The starting design is a nanobody directed at a VRR-NUC domain-containing protein from a Candidatus Kaiserbacteria bacterium, and the modelling cannot place it on that target with any confidence. All structures and binding effects described here are predicted by computer, and none has been measured at the bench.

Target sequence: MHRAARRDKNEAEIIEALRRHGYSVDQVDSDGTPDLLVGFAGINLLMEVKSKSGKLTKPQVKWHEHWGGQKAIIRSVDEALNVAEGYFNA

Starting nanobody: QVQLQESGGGLVQAGGSLTLSCAVSGLIRIINAMGWFRQAPGKEREFVAAISWLGGGTYYTDSVKGRFTISRDNAKNTVFLQMNSLKPEDTAVYYCAASTIIFYSDYDDEGLYNYWGQGTQVTVSS

Here is the predicted structure of the unmutated complex.
Amino acid sequence: MHRAARRDKNEAEIIEALRRHGYSVDQVDSDGTPDLLVGFAGINLLMEVKSKSGKLTKPQVKWHEHWGGQKAIIRSVDEALNVAEGYFNA
Amino acid sequence: QVQLQESGGGLVQAGGSLTLSCAVSGLIRIINAMGWFRQAPGKEREFVAAISWLGGGTYYTDSVKGRFTISRDNAKNTVFLQMNSLKPEDTAVYYCAASTIIFYSDYDDEGLYNYWGQGTQVTVSS
């Protein structure tokens, strides 16, 4: 398993905000996988954290193409909270 | 497997209106967003509009804002594109697309859409 060596300030702020709103959050450090595993109410959601202008890498594109579970892309605290609320309250 | 079928295209005079429909069938529960793209002859396919399944947010390319409206009918698994004040530059084949990824932005990135319809021709004459 290949771990990403770095986290940026945006990801840290997103993790903190999600936890403050009652979501379980863990970081996933495998090449190409989404950055965060988010849990609430007995279900899970994978979230890929991208910078404002960031694009998916080739490993990330391949992962998203084959993954049969729920997955999200978010770029800010507001996006993360809106996606989580919509997903877990749906 | 998801299947998309567009309808409602045709010939219309400039200033006129058309409504495009996209009927969705198959494994519908995996869809998280839908959009419309268009391709004029000799040009690259471009984003027109999208709607998110989560929260119902809608997104439009600048050239259609105020003229086009995307909407969805949950009961019929159908997405609509209401096109008003049509211009000759709106002439194109319009494609319905669906994504299995949850995203809040990036709605204009056609690479995130996994399923595509065959297209319906819209021709706007002067």

Residues are numbered sequentially along each chain, without an antibody numbering scheme. Every mutation is in the binder, and each trial is compared with the working design, meaning the best one so far.

Trial 1 changes Asn32 to Thr in CDR1, a residue whose contacts are unknown for want of a pose. The mutation leaves the binder's predicted hold on the target about as it was. The variant cannot be placed either, so this exchange of small polar side chains says little and is not kept.

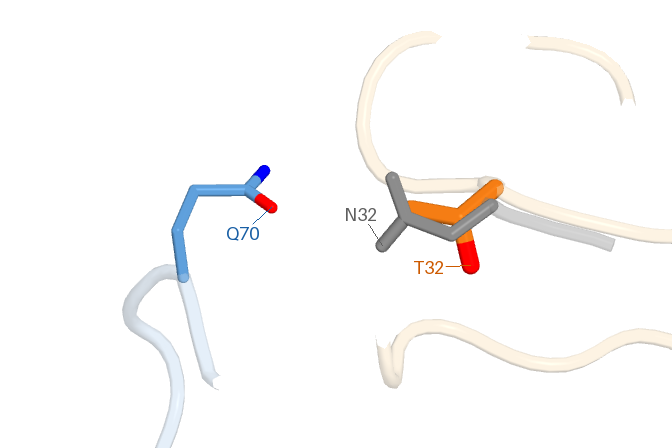
Asn32 to Thr near the target's Gln70, with the old side chain in gray, the new one in orange and target residues in blue. These views use one predicted model apiece and draw its polar contacts as dashes; some don't hold up in repeat predictions, and the text doesn't count them.

Trial 2 changes Ile102 and Tyr104 in CDR3 both to Gly, again with no known contacts. The pair appears unfavorable to predicted binding and is dropped. There is still no reliable pose, but removing two large side chains plausibly costs nonpolar surface and leaves the loop more flexible.

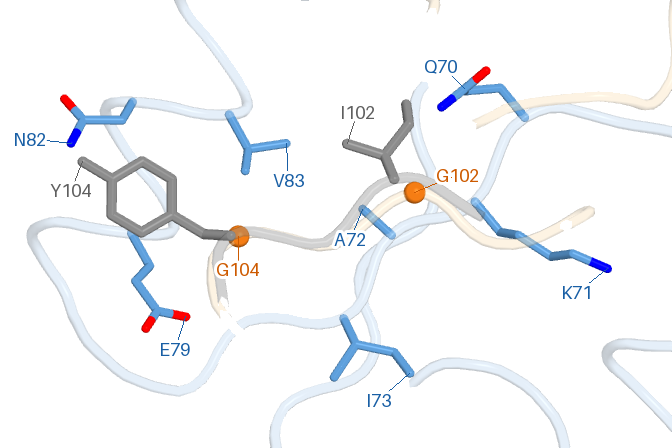
Ile102 to Gly and Tyr104 to Gly, with the target's Gln70 to Ile73, Glu79, Asn82 and Val83.

Trial 3 changes Asn114 to Trp near the end of CDR3, where no partner can yet be assigned. The variant wins on predicted affinity and becomes the working design. A confident pose emerges, with Trp114 lying against Val61, His64 and Glu65 on a target helix. The broad indole ring probably covers this patch as a small amide cannot, and as the only mutation it earns the credit.

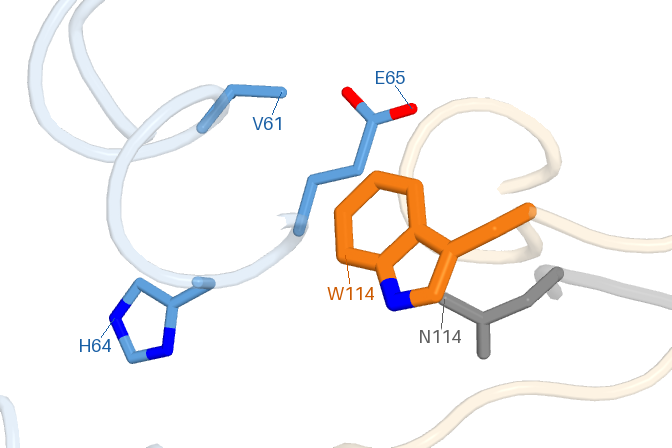
Asn114 to Trp, with the target's Val61, His64 and Glu65.

Trial 4 changes Asn32 to Ile and Ser105 to Lys, residues that hydrogen-bond to the target's Gln70 and Glu79 respectively. Together they likely make a looser binder, and neither is kept. The pose becomes uncertain. An Ile side chain cannot hydrogen-bond, and Lys, though opposite in charge to Glu79, may be too long for the place Ser fills. Either could be responsible.

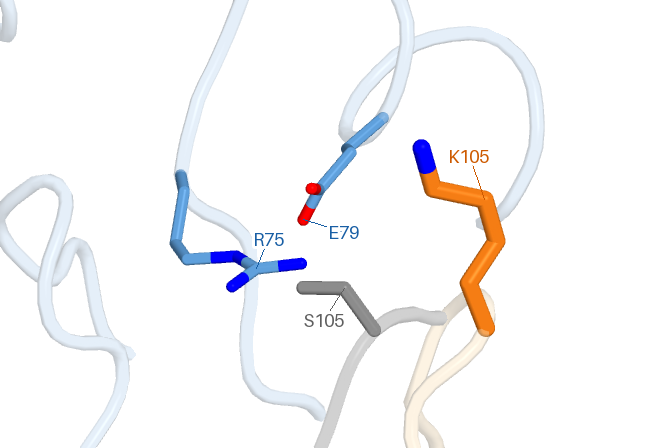
Ser105 to Lys, with the target's Arg75 and Glu79.

Trial 5 changes Ile102 to Gln, Tyr104 to Asn, Leu112 to Tyr and Trp114 back to Asn. Ile102 makes backbone hydrogen bonds with Lys71 and Ile73 of a target strand, while its side chain rests on Ala72, Val83 and Tyr87. Tyr104 lies against the target's Glu79, Asn82 and Val83 and hydrogen-bonds to Asn82. Leu112 grazes the target's Leu56 and Ile73, and Trp114 covers its helical patch.

Predicted recognition of the target is far poorer, and the set is discarded. No dependable pose remains. Undoing Trp114 presumably contributes, and polar amides at 102 and 104 would give up more nonpolar packing, but the individual costs cannot be separated.

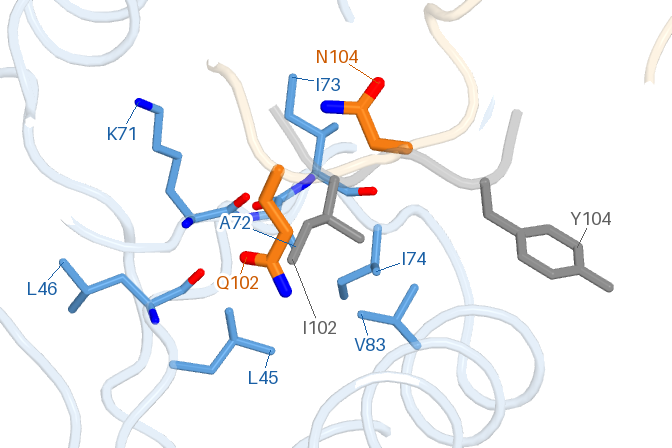
Ile102 to Gln and Tyr104 to Asn, laid onto the earlier design's pose, with the target's Leu45, Leu46, Lys71 to Ile74 and Val83.

Trial 6 changes Tyr104 to Phe and Asp106 to Tyr. Tyr104 has its hydrogen bond to the target's Asn82, and Asp106 forms a salt bridge with the target's Arg75. The mutations leave the predicted hold much looser and are rejected. The binder can no longer be placed. Phe keeps the ring and loses only a hydroxyl, so replacing the charged Asp with a bulky neutral residue is the likelier cause, though that is not tested alone.

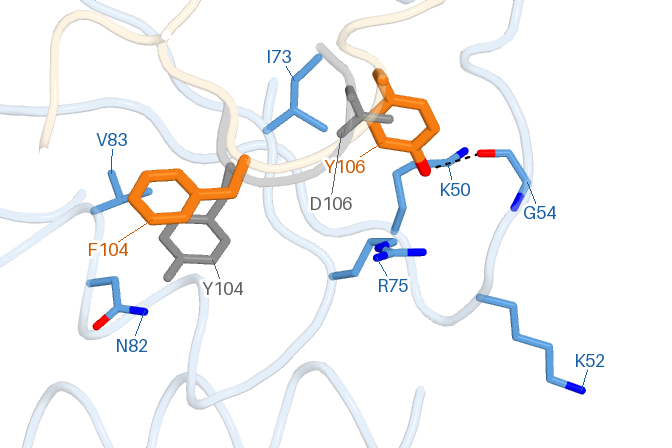
Asp106 to Tyr and Tyr104 to Phe, with target residues including Ile73, Arg75, Asn82 and Val83.

Trial 7 changes Leu54 to Ile in CDR2 and Tyr104 to His. Leu54 touches the target's Tyr87, and Tyr104 spans its Glu79, Asn82 and Val83. The pair seems inconsequential for predicted binding, so the working design stays. Ile54 reaches the target's Gly86 as well as Tyr87, His104 retains only Glu79, and Ile102 gains packing against the target's Lys71. Gains and losses may cancel, or position 104 may simply tolerate a smaller ring.

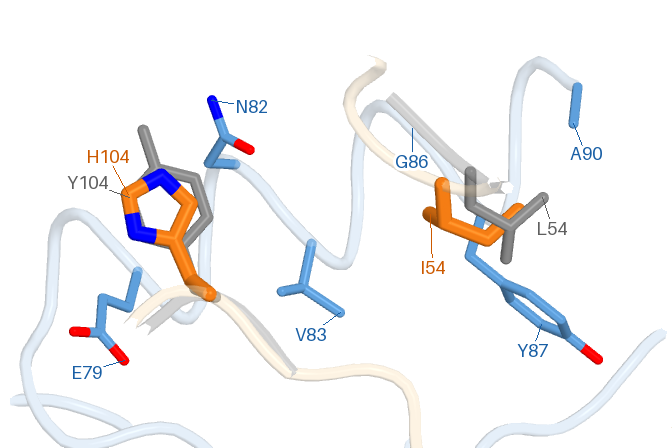
Tyr104 to His and Leu54 to Ile, with the target's Glu79, Asn82, Val83, Gly86, Tyr87 and Ala90.

Trial 8 changes only Tyr104 to Trp, at that same helical site. The variant roughly ties on predicted affinity and is not adopted. Trp104 covers the target's Glu79, Asn82 and Val83 without the hydrogen bond to Asn82. That bond therefore looks dispensable when another suitable ring is present, which adds to the suspicion that losing Asp106 drove trial 6.

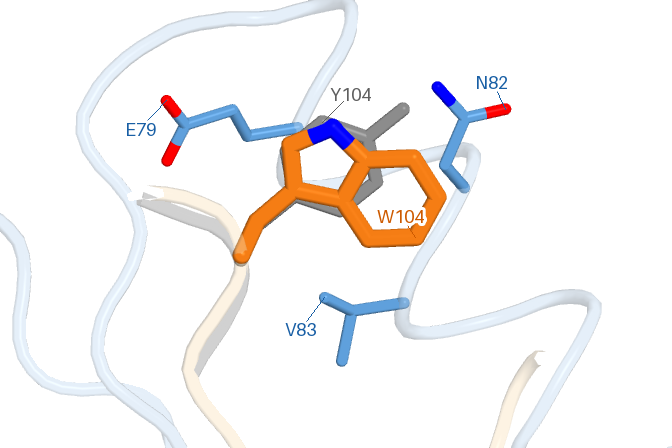
Tyr104 to Trp, with the target's Glu79, Asn82 and Val83.

Trial 9 combines Ile28 to Thr in CDR1, Leu54 to Ile, Gly55 to Arg and Tyr104 to Trp. Ile28 and Gly55 have no lasting target contact, while Leu54 and Tyr104 sit as before. The set likely makes a tighter binder, and all four mutations are carried forward.

Ile54 now meets the target's Val83 and Gly86, Trp104 packs as in trial 8, and neither Thr28 nor Arg55 finds a steady partner. Since Trp104 was neutral alone and Ile54 was part of a neutral pair, the gain may come from the other two or from the combination. The contacts do not settle it.

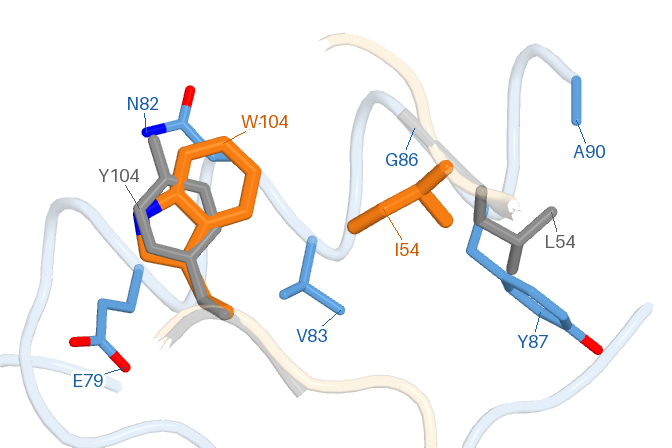
Tyr104 to Trp and Leu54 to Ile, with the target's Glu79, Asn82, Val83, Gly86, Tyr87 and Ala90.

Trial 10 changes Phe103 to Leu, a CDR3 residue that only brushes the target's Ile73. Predicted recognition is essentially intact, and the working design is unchanged. Leu103 makes the same slight contact, suggesting that the ring is not needed. Elsewhere the binder's Arg55 forms a salt bridge with the target's Glu85, with no evident benefit.

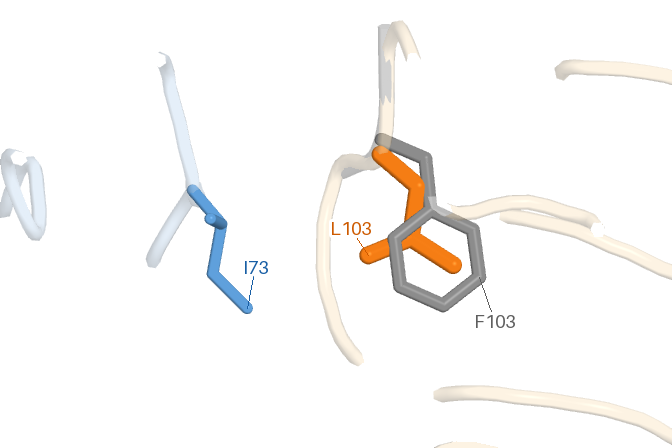
Phe103 to Leu, with the target's Ile73.

Trial 11 changes Leu112 to Pro, where Leu lightly touches the target's Leu56, Val61 and Ile73. The mutation leaves the predicted hold far looser and is dropped. The pose is lost, a large effect for such slight contacts. Proline restricts the backbone and lacks an amide hydrogen, so it probably distorts CDR3 close to Trp114.

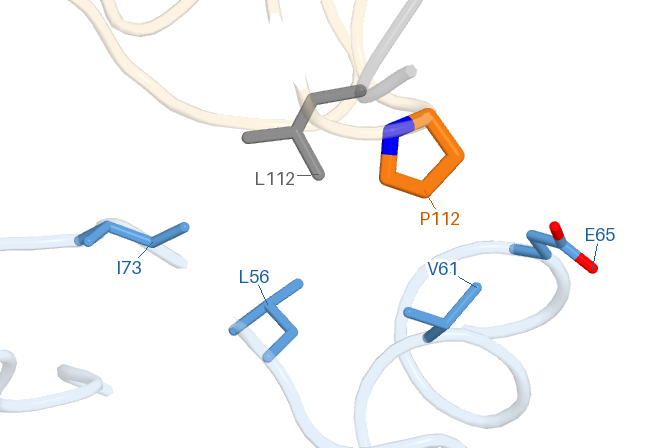
Leu112 to Pro, with the target's Leu56, Val61, Glu65 and Ile73.

Trial 12 changes Thr100 to Val and Ile102 to Thr. Thr100 hydrogen-bonds to the target's Lys71, and Ile102 pairs with the target strand while packing against Ala72, Val83 and Tyr87. The pair appears strongly unfavorable to predicted binding and is not kept. No convincing pose survives. Both mutations roughly preserve shape but reverse polarity, removing a bonding hydroxyl at 100 and putting one into nonpolar surroundings at 102. Either mismatch could explain the loss.

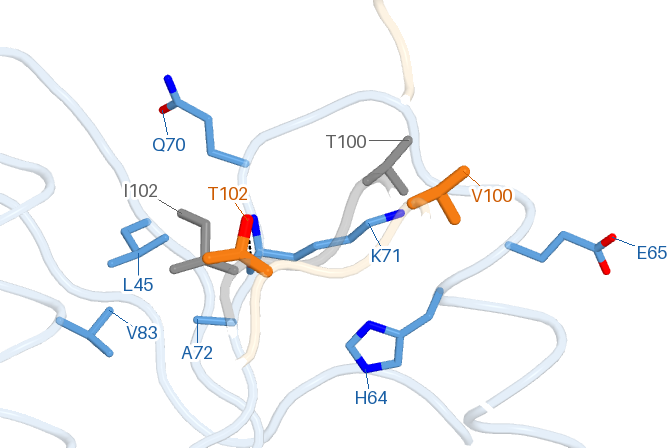
Ile102 to Thr and Thr100 to Val, with target residues including Leu45, Lys71, Ala72 and Val83.

Trial 13 changes Gly57 to Arg in CDR2 and Phe103 to Leu. Gly57 has no steady partner, and Phe103 skims the target's Ile73. The variant wins on predicted affinity, and both mutations join the working design.

Arg57 makes no lasting contact, and Leu103 still only skims Ile73. The binder's Ile54 trades the target's Val83 for Tyr87, and Arg55 packs against the target's Glu85 and forms a salt bridge with it. Trial 10 had Leu103 and that bridge without a gain, which points to Arg57, perhaps acting through loop shape or overall charge.

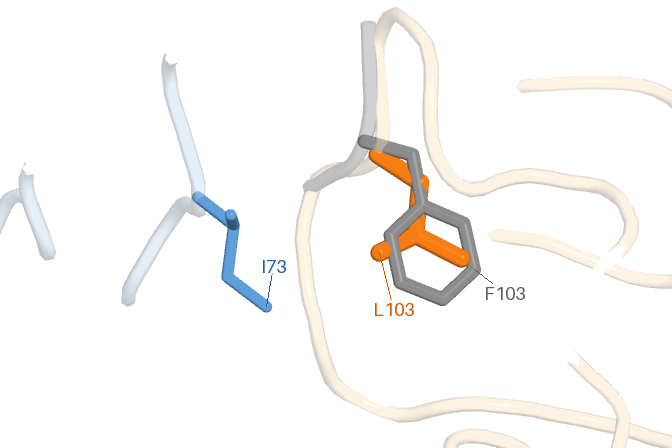
Phe103 to Leu, with the target's Ile73.

Trial 14 changes Ile54 to Ser and Ile101 to Trp. Ile54 rests on the target's Gly86 and Tyr87, and Ile101 on its His64, Lys71, Ala72 and Ile73. The two likely make a looser binder and are set aside.

Trp101 keeps those partners, adds the target's Glu48 and Leu56, and hydrogen-bonds to His64. The binder's Leu103 and Leu112 also settle onto the target's Ile73 and Leu56 respectively. Ser54, however, loses steady contact, and Arg55 stops packing against Glu85. The cost may lie in releasing CDR2 or in crowding at 101, but the added contacts do not rescue the prediction.

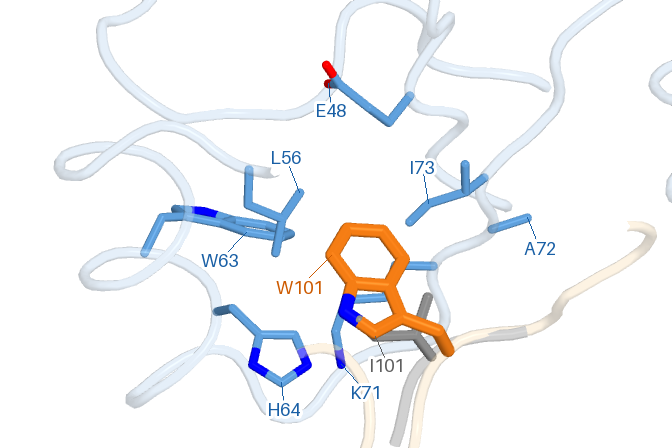
Ile101 to Trp, with the target's Glu48, Leu56, Trp63, His64 and Lys71 to Ile73.

Trial 15 changes Trp53 to Asn in CDR2 and Tyr107 to Ala in CDR3, two aromatics with no steady target contact. Predicted recognition is better, and both mutations are kept. The new residues do not engage the target either, but Arg29 in CDR1 now hydrogen-bonds to the backbone of the target's Glu65 and Trp67, despite nearing the like-charged Lys71. Shedding bulk may let the loops settle differently.

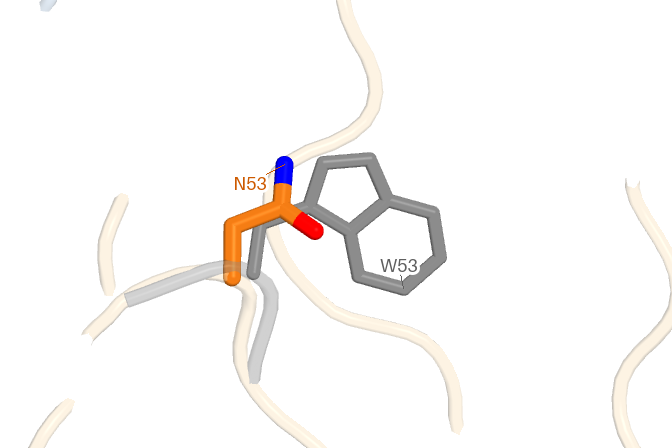
Trp53 to Asn, with no target residue close enough to be drawn.

Trial 16 changes Ser52 to Ala in CDR2 and Ser99 to Thr in CDR3, neither of which has a lasting target partner. The mutations leave the predicted hold tighter and are carried forward. Ala52 and Thr99 also make no steady contact, so the interface offers no direct explanation. They may help support the neighboring residues that do touch the target.

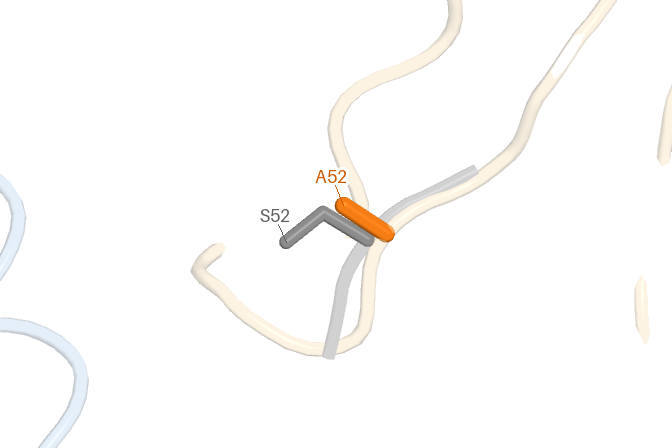
Ser52 to Ala, with no target residue near enough to appear.

The design from trial 16 is the best overall, with a confidently modelled interface and far better predicted binding than the start.

Its sequence: QVQLQESGGGLVQAGGSLTLSCAVSGLTRIINAMGWFRQAPGKEREFVAAIANIRGRTYYTDSVKGRFTISRDNAKNTVFLQMNSLKPEDTAVYYCAATTIILWSDADDEGLYWYWGQGTQVTVSS

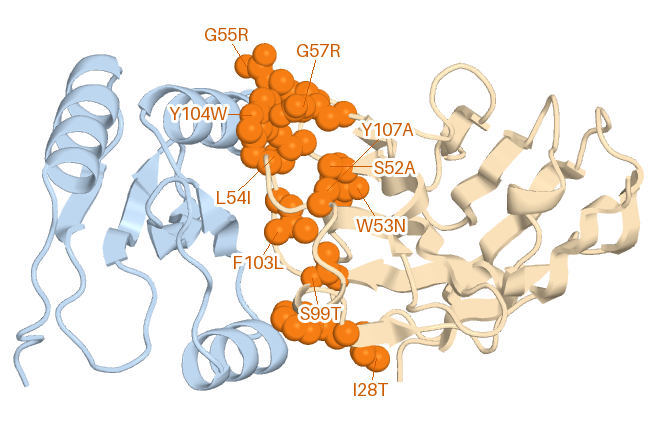
The whole final complex, with the target in pale blue, the binder in pale orange and the side chains that differ from the start as orange spheres.

The predictions favor a binder whose CDR3 pairs backbone to backbone with the target strand from Lys71 to Ile73, with nonpolar side chains reaching the helices on either side. Ile101 covers the target's His64, Ala72 and Ile73, and Ile102 its Ala72, Val83 and Tyr87. Trp114, against the target's Val61, His64 and Glu65, is the one mutation shown to help by itself. Binder position 104 suits a ring over the target's Glu79, Asn82 and Val83, with Tyr and Trp about equal. Position 54 suits an aliphatic residue near the target's Gly86 and Tyr87, and Leu112 adds packing on its Ile73.

Around this core, the favored design pairs binder and target through polar side chains: Asn32 with Gln70, Thr100 with Lys71, Ser105 with Glu79, Asp106 with Arg75, Arg55 with Asn82 and Glu85, and Arg29 with the backbone of Glu65 and Trp67. The binder's Ile30 also rests on Gln70.

The predictions disfavor Pro at binder position 112. They also disfavor variants that put Gly or a polar residue at 102, that pair Ser54 with Trp101, or that replace the polar partners at 100, 105 or 106, although each of those changes came with others. Loop positions with no steady target contact remain worth varying, since several predicted gains came with mutations there.